Q: How does a nanobody hold a largely helical site that mixes acidic side chains, exposed backbone and aromatic rings? The target comes from an AraC-family transcriptional regulator of a Synechococcus strain.

Target sequence: MDDLGRTIFSSRSSISQSCREQVGIGPMALLKQIRLQQVHHALRHREKRQLLACDTVQEVANHFGFHSRNHFARDYRNLFGEAPRQTLARSAA

Starting nanobody: QVQLVESGGGLVQAEGSLRLSCLVSGDSISDYSLGWYRQAPGKQREFVARISSRGRTLYADSVRGRFTISKDNSKKTLYLQMGSLQPEDTAVYYCRLSGWKIYWGQGTQVTVSS

Predicted starting complex, target first:
């Protein structure tokens, strides 16, 4: 549900400032990290992909709100040290 | 270039059935996830059903058992068979084609009278 039309209400400076103080990054960057972790989990776990009705890297990424191939691929590799297809391939083996 | 055109909407009595179609032009649909969404007046657009590139389906709880999503890759067409329709199913129904880029149709009105 939340991947399809979820609107993350972008709050102003007060929420951004508190998030930086507590977590060390802004709230939008934190949200992106959480979504990348959700993608990584789903790519590793076939049962999760089946429940989400997703089969491919693109479908999983799209489910969690990623709509730019190049930005997603870069951000994913930066966070996990491998390409999304490599994560997926390990779960199929 | 990719265009989605919905059809099959209309006025139907409660407990009736409708079949919606969404014709995709400008690309193949076989590598995309496709879905149906709806928006009732004054409400946010909500998920109805999705079919993955390999044919796995997912339904919103409110429509499970009453609606069936399907597709025909050769005809580049997505379908929604809607049965046991109720007044709360009244909405504009949109098809969505989800690749790295997302495409929406213009919507088709479904009105279910009591």
């Amino acid at each position: 549900m939340d991947d399809l039309g979820r609107t993350i209400f972008s709050s102003r400076s007060s929420i951004s400032q508190s998030c930086r103080e507590q977590v060390g990054i802004g709230p939008m960057a934190l949200l992106k990290q959480i979504r990348l972790q959700q993608v990584h989990h789903a790519l590793r776990h076939r049962e999760k992909r089946q429940l989400l009705a997703c089969d491919t890297v693109q479908e999983v990424a799209n489910h969690f709100g990623f709509h730019s191939r190049n930005h997603f691929a870069r951000d994913y590799r930066n966070l996990f040290g491998e390409a999304p297809r490599q994560t997926l391939a390990r779960s199929a083996a | 270039q990719v265009q989605l055109v919905e059809s099959g909407g209309g006025l139907v009595q409660a407990e009736g059935s409708l079949r919606l179609s969404c014709l995709v032009s400008g690309d193949s649909i076989s590598d995309y996830s496709l879905g149906w969404y709806r928006q009732a007046p004054g409400k946010q657009r909500e998920f109805v059903a999705r079919i993955s590139s390999r044919g796995r389906t997912l339904y919103a709880d409110s429509v499970r058992g009453r609606f069936t999503i399907s597709k025909d890759n050769s005809k580049k067409t997505l379908y929604l068979q809607m049965g046991s329709l109720q007044p709360e199913d009244t909405a504009v129904y949109y098809c969505r084609l989800s690749g790295w880029k997302i495409y929406w149709g213009q919507g088709t009105q479904v009105t279910v009278s009591s």

A: It has to replace the water around polar groups with hydrogen bonds of its own, while covering nonpolar surface. All structures and binding effects here are computed, and none is measured.

Numbering runs sequentially along each chain, without an antibody scheme. Initially, the binder's CDR2 loop meets target Leu52, Asp55 and Glu59, CDR1 also touches Glu59, and CDR3 lies by target His67 and Phe72. Each step mutates the working design, the best so far.

Q: What happens with R50L and S52T together?

A: Predicted binding is much weaker. In CDR2, binder Arg50 hydrogen-bonds to the target's Leu52 backbone and His63, and binder Ser52 to target Asp55. The mutant cannot be placed reliably. Leucine's side chain cannot form hydrogen bonds, but either mutation could be responsible.

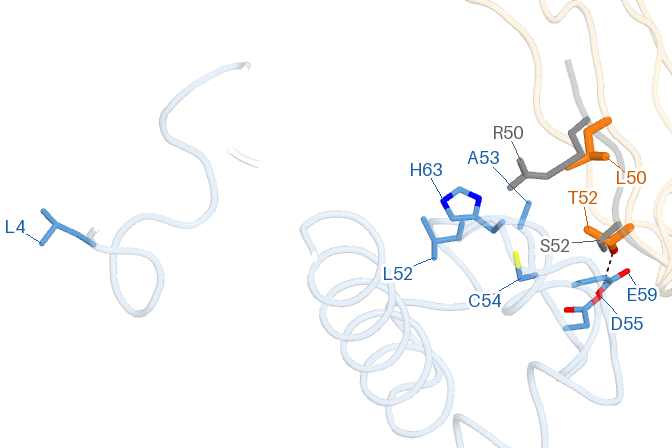
R50L and S52T near target Leu52, Asp55 and His63, with old side chains gray, new ones orange and target residues blue. Here and below, any dashes link polar atoms that lie close in one sampled model; the text goes by what most predictions agree on, which may be fewer bonds.

Q: And S98D, in CDR3?

A: That is a predicted gain, and it enters the working design. Binder Ser98 only grazes target Gln58 and Asn62, whereas aspartate makes a backbone hydrogen bond with Gln58 and rests against Asn62. Elsewhere, binder Tyr32 meets target Gln58, binder Ser33 bonds to target Glu59, and binder Trp100 reaches target His67, suggesting that the loops settle more closely.

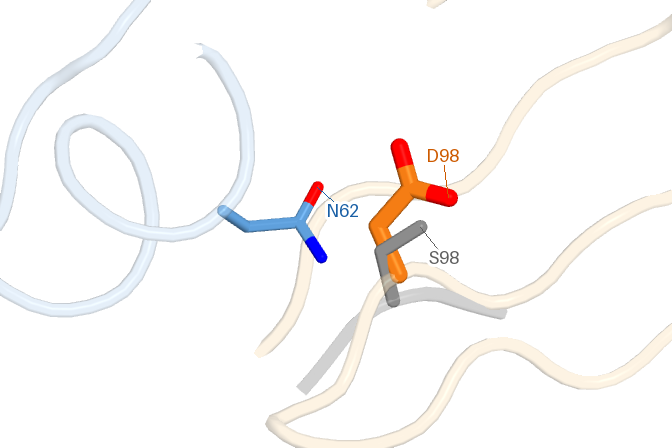
S98D beside target Asn62.

Q: What about R50I alone?

A: It brings a large predicted loss. In the working design, binder Arg50 hydrogen-bonds to the backbone of target Leu52 and Ala53; with isoleucine, no dependable complex emerges. Arginine's reach and its ability to donate hydrogen bonds to backbone carbonyls probably matter.

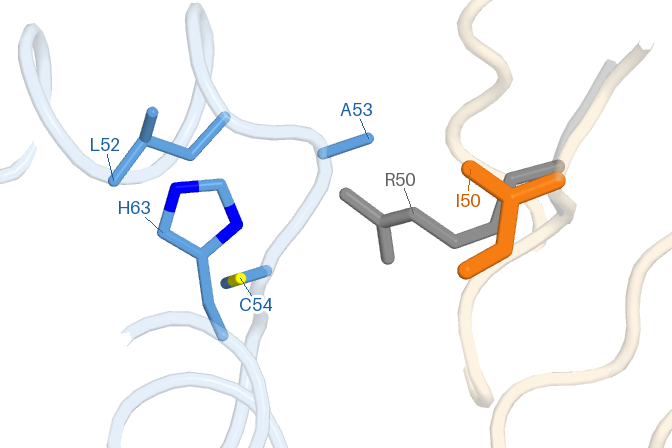
R50I with target Leu52, Ala53, Cys54 and His63.

Q: How does D31H fare, in CDR1?

A: Predicted binding is about the same, so the binder keeps Asp31. Both side chains merely brush target Gln58. Binder Tyr32 loses its contact with that glutamine, at no evident cost.

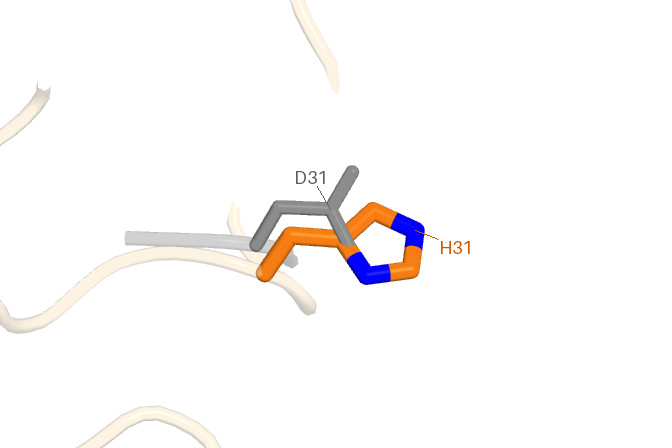
D31H, with no target residue near enough to draw.

Q: Suppose R56Q comes with W100Y?

A: The pair is far less likely to bind, by the model. Binder Arg56 forms a salt bridge with target Asp55, while binder Trp100 nestles among target Gln58, Ala61, Phe66, His67, Ser68, Arg69 and Phe72. The mutant's placement is uncertain, and the lost charge, the smaller ring or both could be why.

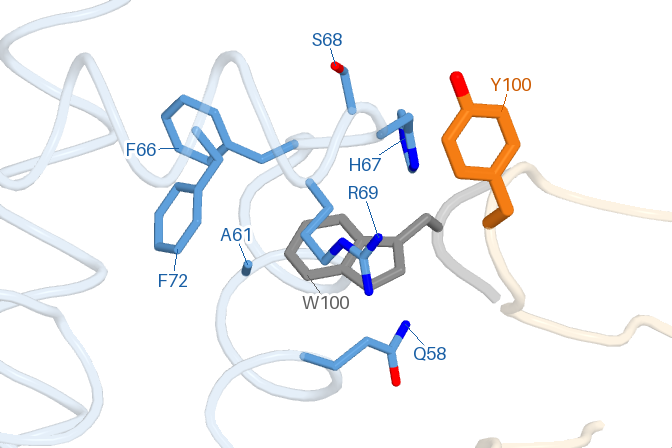
W100Y laid onto the earlier design's pose, near target Phe66, His67 and Phe72.

Q: And D31L with R50L?

A: The predicted loss is large, leaving no trustworthy arrangement. Binder Asp31 hardly meets the target, so removing binder Arg50's bonds to the target backbone is the likelier cause, although this step does not separate the two.

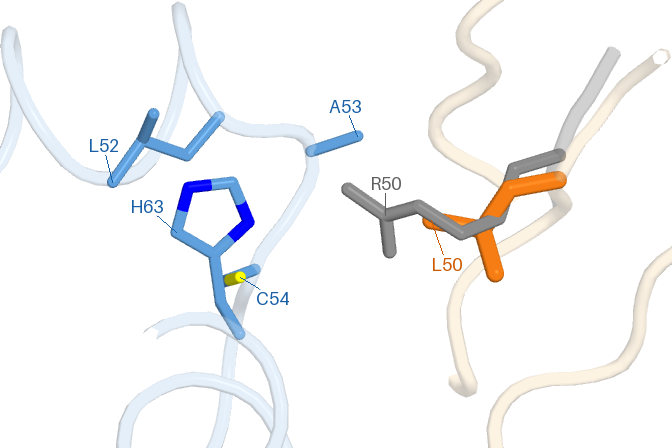
R50L near target Leu52, Ala53 and His63.

Q: What do Y32F and R56Y do?

A: They weaken predicted binding. Binder Tyr32 leans on target Gln58, which phenylalanine only skims. Binder Tyr56 hydrogen-bonds to target Gln50 and lies against target Ala53 and Asp55, but gives up the salt bridge. The new contacts, including some from binder Ser33 and Ser52, apparently fail to compensate.

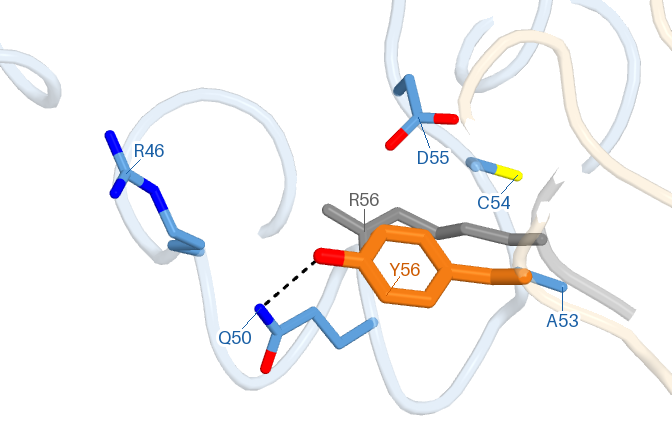
R56Y among target Gln50, Ala53 and Asp55.

Q: What about D31G?

A: Predicted binding is essentially unchanged, and the working design stays. Glycine, like aspartate, scarcely reaches target Gln58, which suggests that this side chain contributes little.

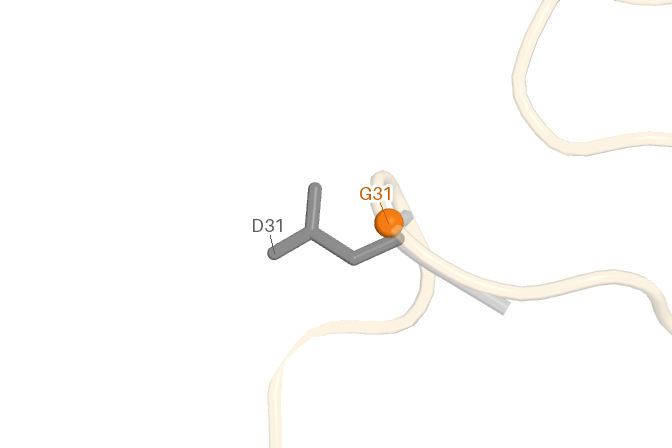
D31G, with no target residue within drawing range.

Q: And G99A, in CDR3?

A: Predicted binding is stronger, so the alanine is kept. Binder Gly99 makes backbone hydrogen bonds with target Gln58 and Asn62. Alanine touches them only lightly, but neighboring binder Trp100 gains a backbone bond to Asn62. Alanine restricts backbone freedom and may steady the loop; the contacts alone do not explain the gain.

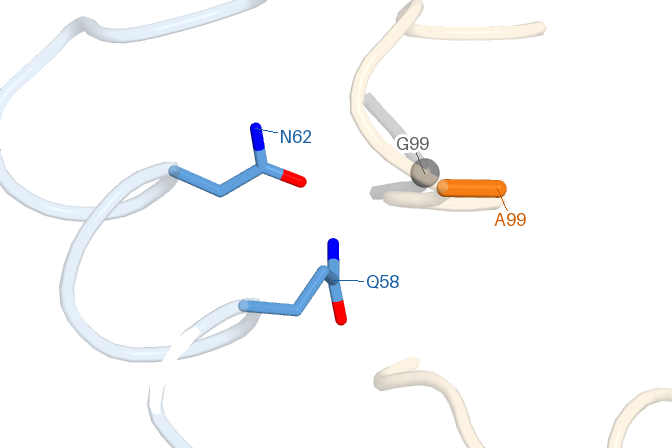
G99A beside target Gln58 and Asn62.

Q: How do R56S and I102L fare together?

A: This design is more likely to bind, by the model, and both mutations carry forward. Binder Ser56 keeps arginine's contact with target Ala53 without the salt bridge to target Asp55, so that bridge appears dispensable. Binder Leu102 sits against target His67, as isoleucine does. The contacts offer no clear reason, and neither mutation can take the credit alone.

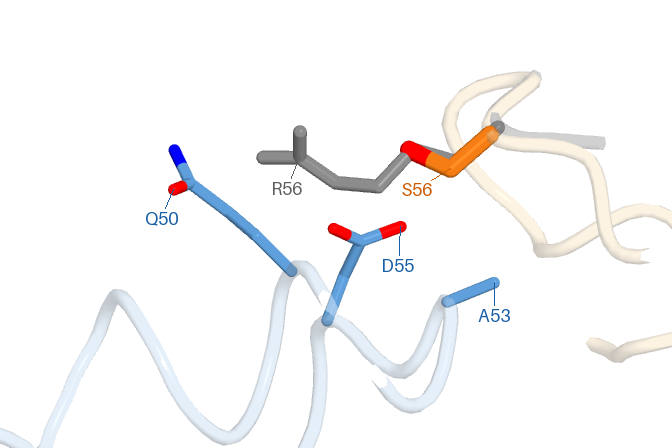
R56S with target Gln50, Ala53 and Asp55.

Q: What follows from Y32N and S53Y?

A: A predicted loss follows. Binder Asn32 trades packing against target Gln58 for a hydrogen bond, and binder Trp100 also bonds to that glutamine. Binder Tyr53 meets target Thr56 and keeps the backbone bond to target Glu59, but loses serine's side-chain bond to it. A small hydroxyl may suit that carboxylate better, though either mutation could be at fault.

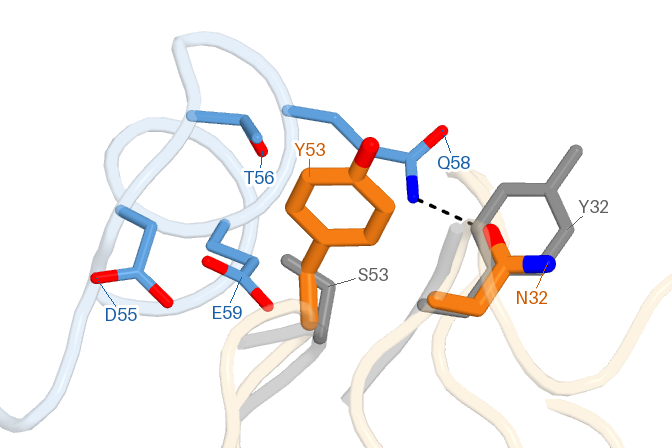
Y32N and S53Y near target Thr56, Gln58 and Glu59.

Q: And S56I?

A: Predicted binding weakens. Both residues contact target Ala53, so the contacts leave this unexplained. A branched, greasy side chain may be less comfortable than serine near target Asp55.

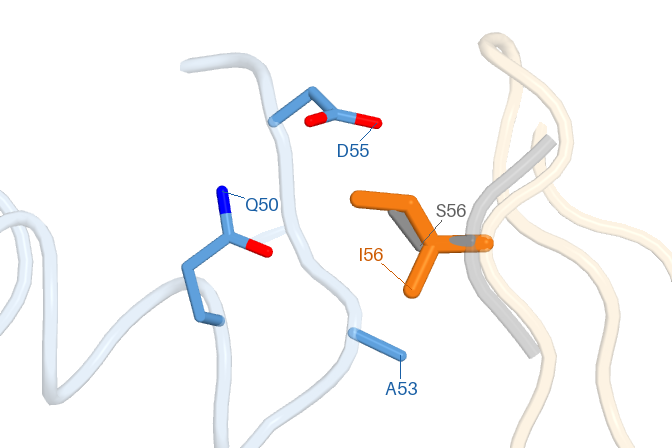
S56I beside target Gln50, Ala53 and Asp55.

Q: What does W100T do?

A: It makes the nanobody far less likely to bind, by the model. Binder Trp100 spans the target patch around Ala61, Phe66 and Phe72, with backbone bonds to target Asn62 and His67. Threonine yields no convincing complex, presumably because it cannot cover the same surface as the broad indole ring.

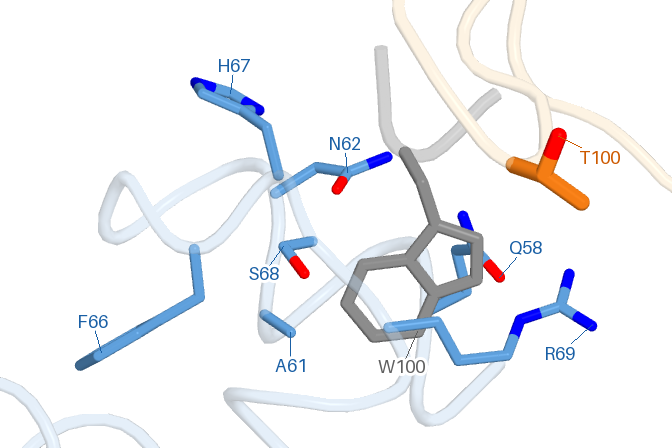
W100T among target Ala61, Asn62, Phe66 and His67.

Q: And D31S with W100K?

A: Predicted binding is much weaker, and the mutant has no settled placement. Binder Asp31 is peripheral, so suspicion falls on the loss of binder Trp100's packing. Lysine is long, but it is charged and offers no flat face.

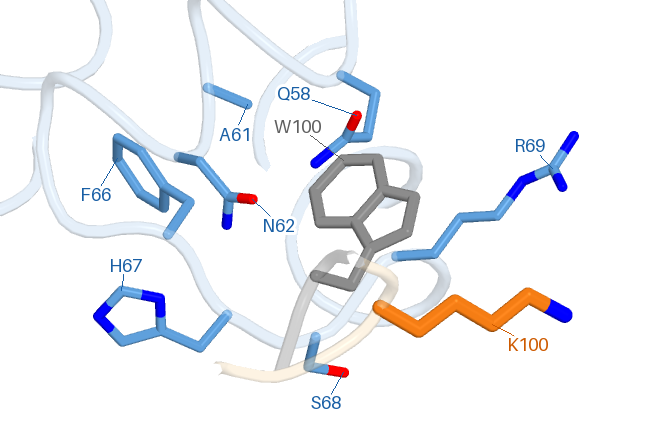
W100K laid onto the earlier design's pose, near target Phe66, His67 and Arg69.

Q: What about R50W?

A: The result is a large predicted loss. Binder Arg50's bonds to the target's Leu52 and Ala53 backbone give way to an uncertain complex. Bulk and a single ring NH seem no substitute for a flexible chain tipped with several donors.

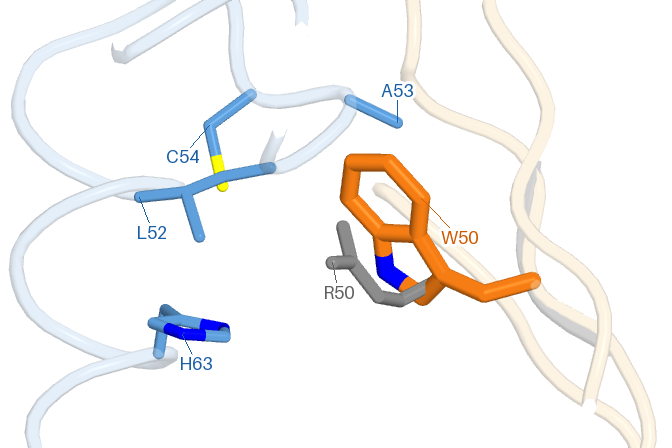
R50W laid onto the earlier design's pose, by target Leu52, Ala53 and His63.

Q: How about R50E with S53D?

A: Predicted binding is far weaker, with no reliable structure to inspect. Glutamate cannot donate binder Arg50's bonds to the target backbone, and aspartate puts a negative charge where binder Ser53 bonds to acidic target Glu59. Either might suffice.

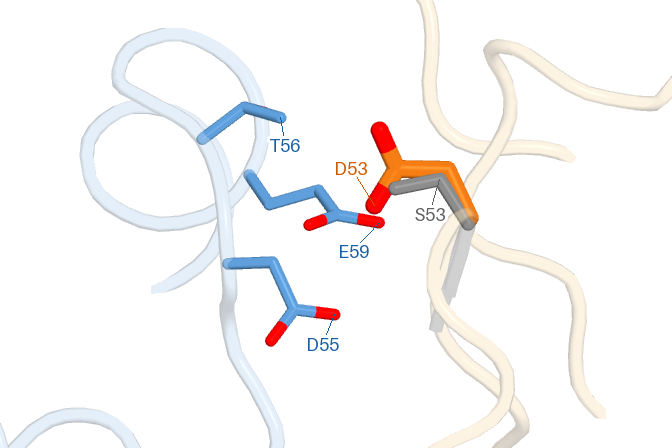
S53D laid onto the earlier design's pose, with target Asp55, Thr56 and Glu59.

Q: What happens with L58F, in CDR2?

A: It is less likely to bind, by the model. Binder Leu58 brushes target Leu51, Leu52 and Ala53, and phenylalanine loses the touch on Leu52. Such faint contacts explain little, though the rigid ring may fit less well.

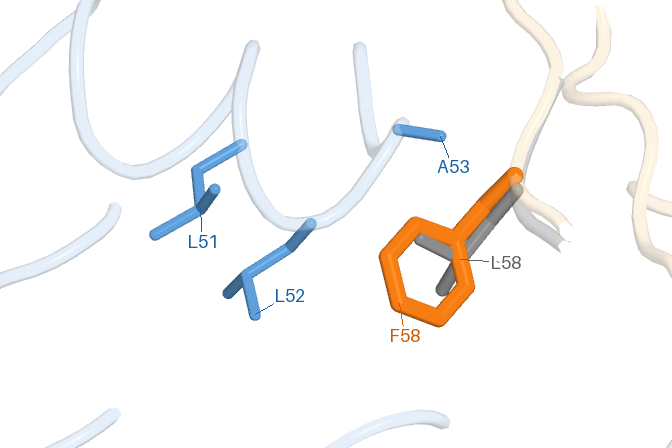
L58F beside target Leu51, Leu52 and Ala53.

Q: And L58K with L102F?

A: Together they give a predicted loss. Binder Lys58 keeps leucine's light contacts, and binder Phe102 still rests on target His67, so the contacts reveal neither the reason nor the mutation responsible.

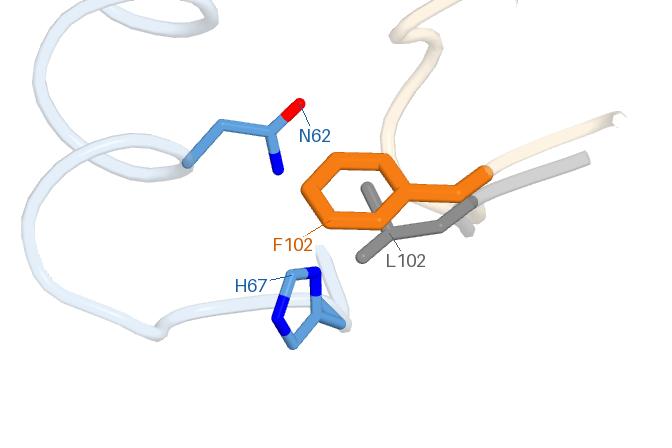
L102F near target Asn62 and His67.

Q: Which design is best overall?

A: The one carrying R56S, S98D, G99A and I102L. Its predicted binding is far stronger than the starting nanobody's, and its interface is modelled with confidence.

Final sequence: QVQLVESGGGLVQAEGSLRLSCLVSGDSISDYSLGWYRQAPGKQREFVARISSRGSTLYADSVRGRFTISKDNSKKTLYLQMGSLQPEDTAVYYCRLDAWKLYWGQGTQVTVSS

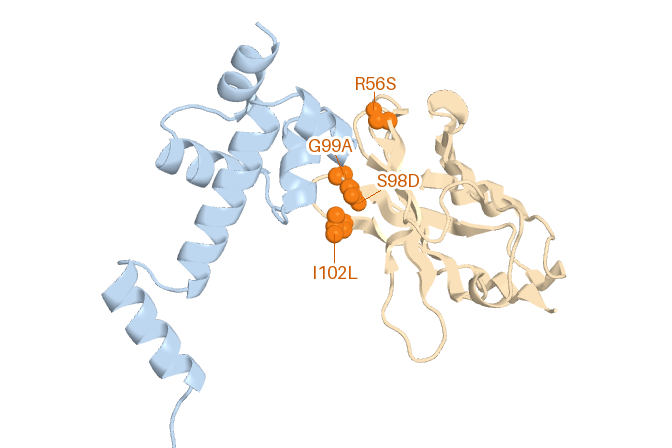
The whole final complex, with the target pale blue, the binder pale orange and side chains that differ from the start as orange spheres.

Q: So what does this target want from a binder?

A: The predictions favor two anchors on the binder: Arg50, donating hydrogen bonds to the target's Leu52 and Ala53 backbone, and Trp100, spreading a broad ring over the patch around target Phe66 and Phe72. Between them, small hydroxyl side chains meet the acids, with binder Ser33 and Ser53 at target Glu59 and binder Ser52 at target Asp55.

In the binder's CDR3, the predictions prefer Asp98 and Ala99. They also favor binder Ser56 and Leu102 as a pair and leucine at binder position 58, while position 31 tolerates histidine or glycine. They argue against replacing either anchor, against isoleucine at 56 or phenylalanine at 58 and, less certainly, against bulk or negative charge at binder position 53.